# Mutating a minibinder against a DUF4180 protein

Our target was a DUF4180 domain-containing protein from Chloroflexota, possibly a single domain of it. The site was a largely hydrophobic helical surface with charged residues at its edges.

Target sequence: MADTLTTIQGVQMLVCAPDGKKLTGESEAVELIGETMYHGVDWILMPVERLDANFFQLKNRLAGHIIQKFVTYRKRLVILGDISSYVEQSSAFKAFVAETNRGTQIWFLKDLTELAARLEHMQQRECQ

The starting minibinder, 63 residues long: GVEAFKKALEEAAKTGTPNQLIDRYQELYEEFKEKYGMPSRKIGKALFKAFRQAMDALERRNQ

The target offered Val30, Ile33, Gly34, Glu35, Met37, Tyr38, Thr72 and Tyr73 in helices, and Arg74 in a loop. The binder met them with helices 2 and 3 and the loop between. Every structure and outcome here was computed, and none was tested experimentally.

## 1. p.Lys45Ala

Our first mutation, p.Lys45Ala, lowered predicted binding. Lys45, in binder helix 3, had no stable contact with the target, yet with alanine the model could not place the binder confidently. The contacts did not explain the loss.

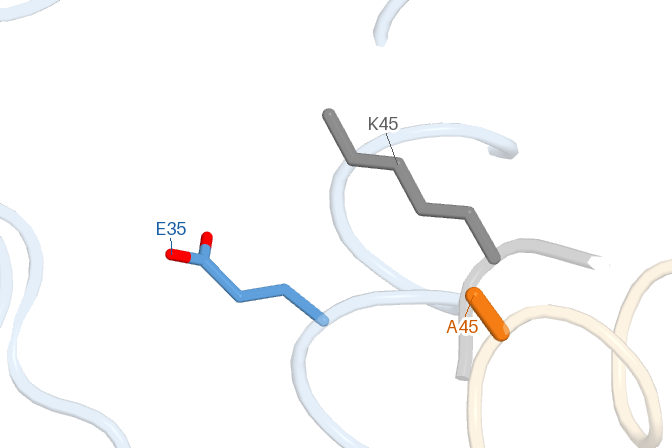
Binder p.Lys45Ala near target Glu35, with the old side chain gray, the new one orange and target residues blue. The close-ups each come from a single predicted structure, whose polar contacts are dashed; the text goes by what most predictions agree on, which may be fewer bonds.

## 2. p.Pro39Ser

For p.Pro39Ser, the model expected binding to fall sharply. The backbone of Pro39, in the binder's loop, had hydrogen-bonded to target Tyr38, and serine left the docking uncertain. Serine kept the backbone carbonyl, so the missing ingredient may have been proline's rigidity.

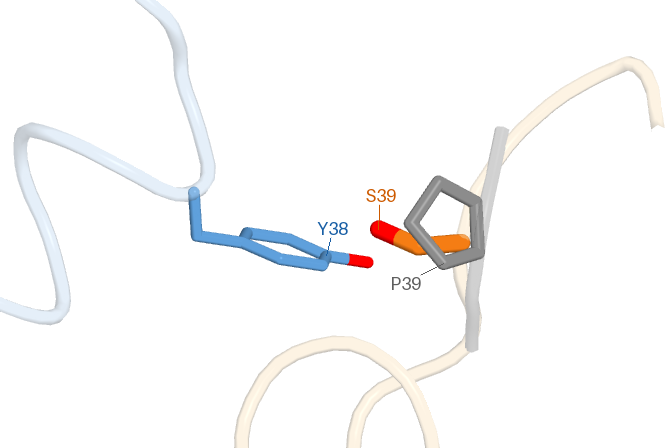
Binder p.Pro39Ser, overlaid on the parent's pose, with target Tyr38.

## 3. p.Pro39Asn

In this binder, p.Pro39Asn greatly reduced predicted binding. Asparagine often suits turns, but it too gave no reliable complex. Both replacements probably loosened the loop that presented the backbone to target Tyr38.

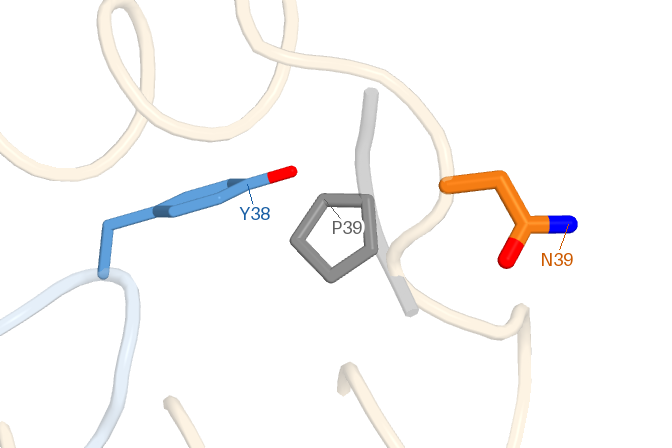
Binder p.Pro39Asn, overlaid on the parent's pose, with target Tyr38.

## 4. p.Arg41Asn

Modelled binding, given p.Arg41Asn, dropped steeply. Arg41, in binder helix 3, had formed a salt bridge with target Glu35 and rested against Tyr38. Short, neutral asparagine presumably could do neither job, and no dependable pose emerged.

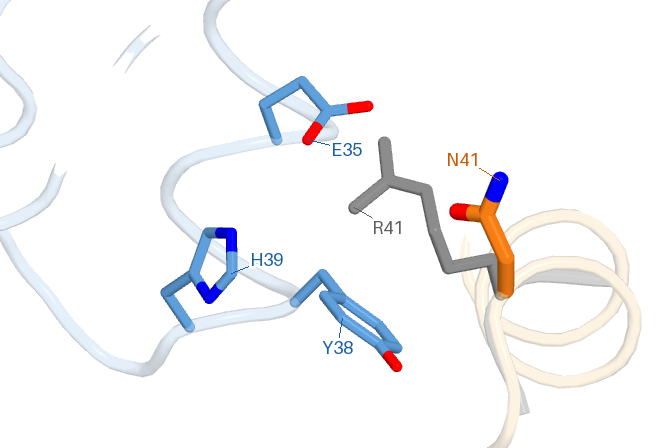
Binder p.Arg41Asn, overlaid on the parent's pose, with target Glu35, Tyr38 and His39.

## 5. p.Asn19Tyr

For p.Asn19Tyr, predicted binding was much lower. Asn19, in binder helix 2, had only grazed target Arg74, and with tyrosine the placement became unreliable. Perhaps this edge had no room for a ring.

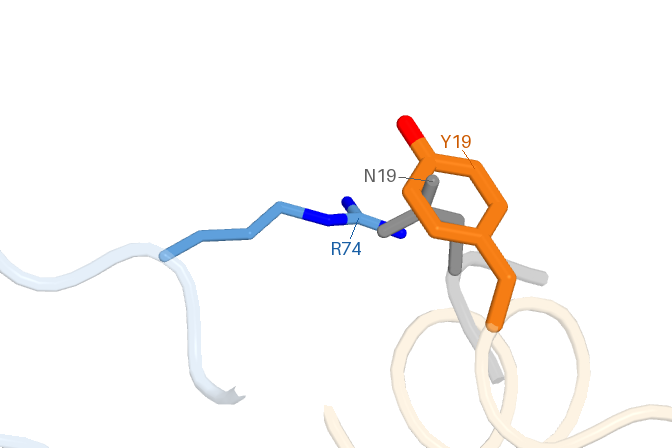
Binder p.Asn19Tyr with target Arg74.

## 6. p.Ile22Ser

With p.Ile22Ser, predicted binding went far down. Ile22, in binder helix 2, had nestled against target Tyr73 and Arg74. Small, polar serine likely gave up that hydrophobic cover, and the model found no convincing fit.

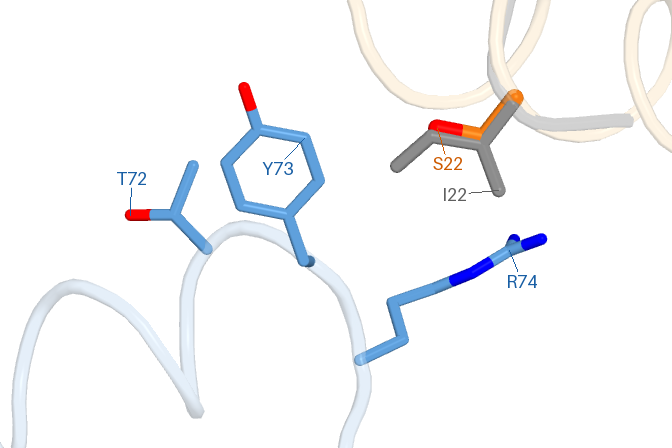
Binder p.Ile22Ser, overlaid on the parent's pose, with target Thr72, Tyr73 and Arg74.

## 7. p.Arg41Gln

For p.Arg41Gln, the model expected binding to fall steeply. Glutamine reached farther than asparagine but still had no charge to offer target Glu35. Again, the arrangement of the complex was uncertain.

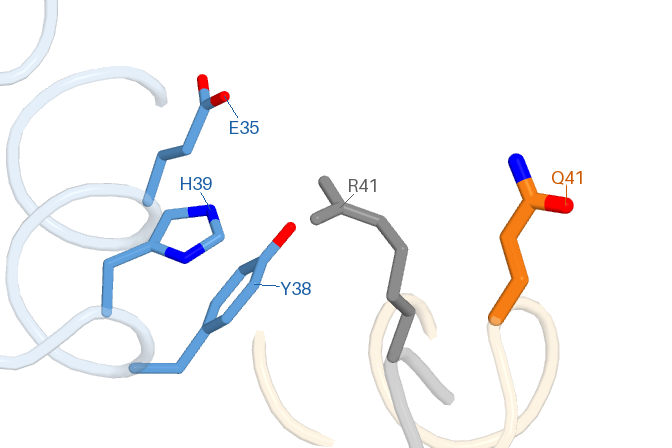
Binder p.Arg41Gln with target Glu35, Tyr38 and His39.

## 8. p.Arg41Lys

In this binder, p.Arg41Lys cut predicted binding severely. Lysine kept the positive charge, yet the docking was still unresolved. Together, these substitutions suggested that arginine's length and flat guanidinium group let it engage target Glu35 and Tyr38 at once.

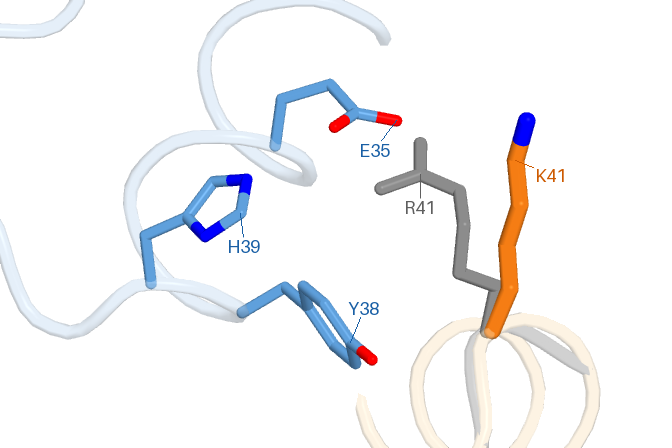
Binder p.Arg41Lys, overlaid on the parent's pose, with target Glu35, Tyr38 and His39.

## 9. p.Phe48Leu

Computed binding, given p.Phe48Leu, dropped heavily. Phe48, in binder helix 3, had covered target Val30, Ile33, Gly34 and Met37, while leucine yielded no trustworthy pose. Glycine leaves a hollow on a helix, which the broad ring probably filled better.

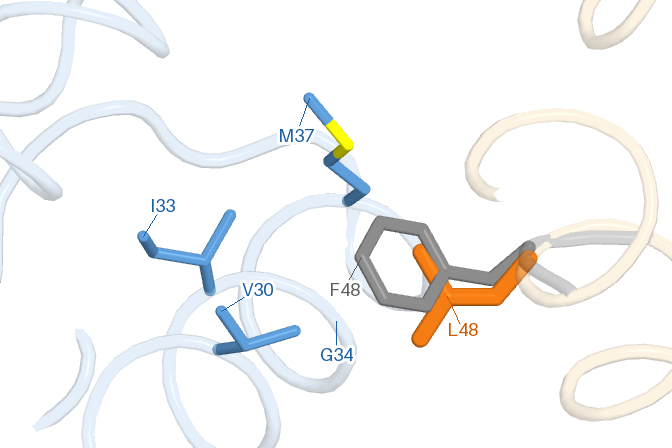
Binder p.Phe48Leu, overlaid on the parent's pose, with target Val30, Ile33, Gly34 and Met37.

## 10. p.Met55Val

For p.Met55Val, predicted binding was far lower. Met55, in binder helix 3, had only brushed target Tyr73, but valine left the binder without a clear placement. Its shorter reach or poorer fit in helices may have been responsible.

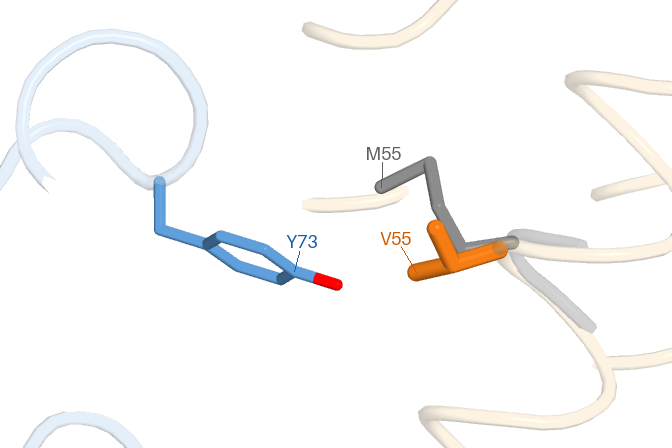
Binder p.Met55Val, overlaid on the parent's pose, with target Tyr73.

## 11. p.Asp23Gln

With p.Asp23Gln, predicted binding went down sharply. Asp23, in binder helix 2, had made a salt bridge with target Arg74. Neutral glutamine gave no settled complex, suggesting that the charge pair anchored this edge.

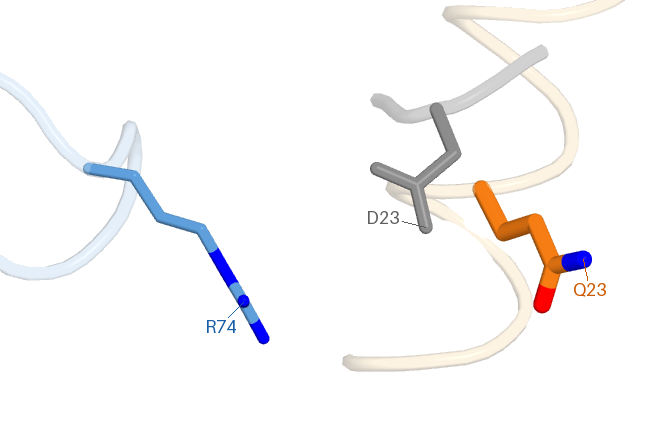
Binder p.Asp23Gln with target Arg74.

## 12. p.Ser40Thr

For p.Ser40Thr, the model expected binding to fall. Ser40, in the binder's loop, had scarcely met target Tyr38, and threonine made the pose doubtful. The extra methyl group may have disturbed the turn into helix 3.

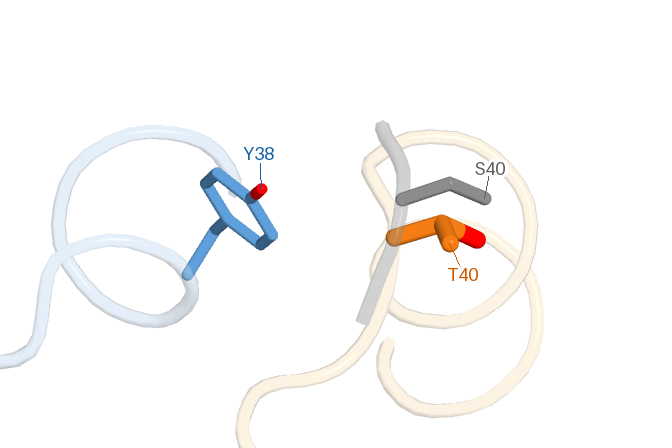
Binder p.Ser40Thr with target Tyr38.

## 13. p.Tyr29Phe

In this binder, p.Tyr29Phe greatly boosted predicted binding. Tyr29, in binder helix 2, had hydrogen-bonded to the backbone of target Tyr38; phenylalanine packed against that residue instead. Binder Asn19 also gained a hydrogen bond to target Arg74.

Why might losing a hydrogen bond help? A hydroxyl must shed water to enter an interface, and this one may not have repaid that cost. The variant became the parent sequence.

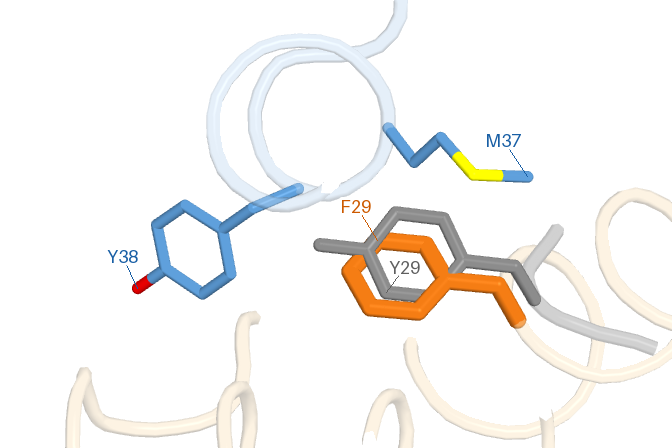
Binder p.Tyr29Phe with target Met37 and Tyr38.

## 14. p.Gly44Met

Modelled binding, given p.Gly44Met, dropped far below that of the new parent sequence. Gly44, in binder helix 3, had been in marginal contact with target Tyr38. Methionine gave no credible docking, probably because it crowded a close approach between the chains.

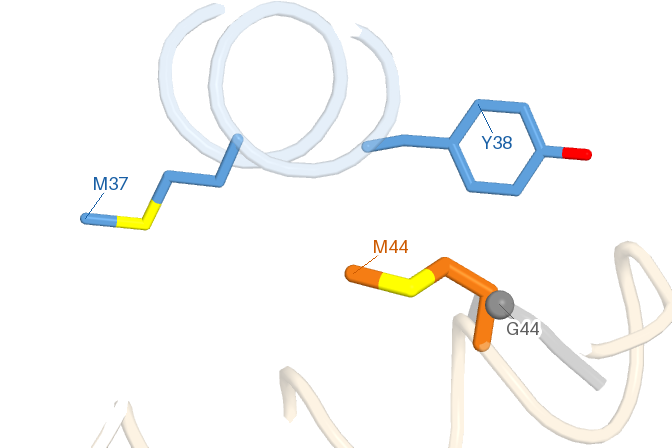
Binder p.Gly44Met with target Met37 and Tyr38.

## 15. p.Phe51Leu

For p.Phe51Leu, predicted binding was much higher. Phe51, in binder helix 3, had lain against target Met37 and Tyr73, and leucine kept only Tyr73. However, binder Phe48 now reached Tyr73 too, and Met55 settled against target Thr72 and Tyr73, although Asn19 lost its recently gained hydrogen bond.

The smaller side chain seemingly let its neighbours close in. This variant, still carrying Phe29, became the parent sequence.

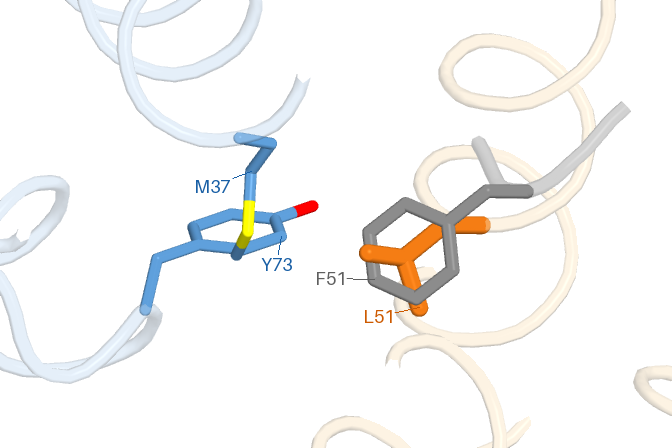
Binder p.Phe51Leu with target Met37 and Tyr73.

## 16. p.Ala12Leu

With p.Ala12Leu, predicted binding stayed about level. Neither residue at this position in binder helix 1 made lasting contact with the target. A salt bridge appeared between binder Glu59 and target Lys69 without evident benefit, and the round left the parent sequence unchanged.

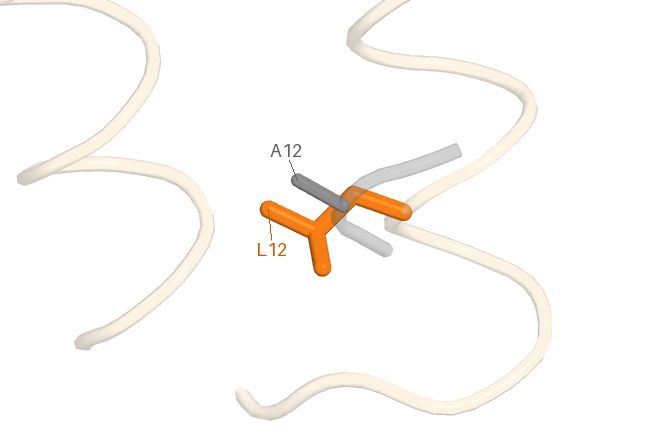
Binder p.Ala12Leu, with no target residue near enough to draw.

## What the target wanted

The best design was p.Tyr29Phe/p.Phe51Leu, with a confidently modelled interface and far better predicted binding than the start.

Its sequence: GVEAFKKALEEAAKTGTPNQLIDRYQELFEEFKEKYGMPSRKIGKALFKALRQAMDALERRNQ

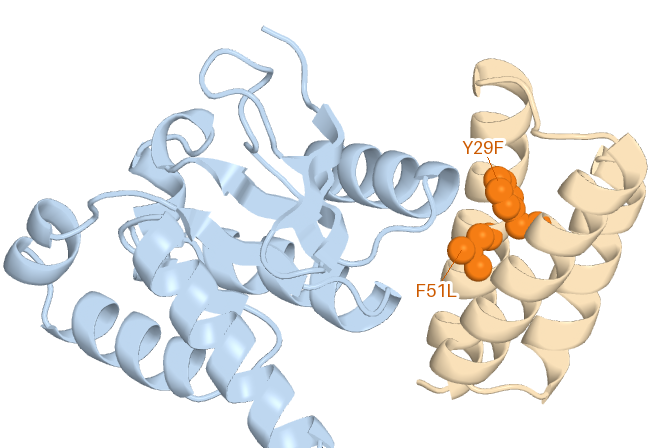
The final complex, with the target pale blue, the binder pale orange and the mutated side chains as orange spheres.

The predictions favored a snug hydrophobic centre. Binder Phe48 supplied a broad ring over target Gly34 and its neighbours, while Ile22, Leu51 and Met55 surrounded target Tyr73, and Phe29 met Tyr38. Binder Tyr25, Met38 and Arg52 also packed against the target, but were never varied.

At the edges, the predictions favored arginine specifically at binder position 41, facing target Glu35 and Tyr38. Opposite target Arg74, they favored acidic Asp23 and compact Asn19, which made a backbone hydrogen bond in the final model. They also favored keeping binder Pro39, Ser40 and, for unclear reasons, Lys45.

The changes to avoid, by these predictions, were adding bulk at binder positions 19 or 44, shrinking 22, 48 or 55, loosening the loop and neutralizing either salt bridge. The model also preferred no hydroxyl at position 29 and no ring at 51, where less bulk apparently let the surrounding residues fit better.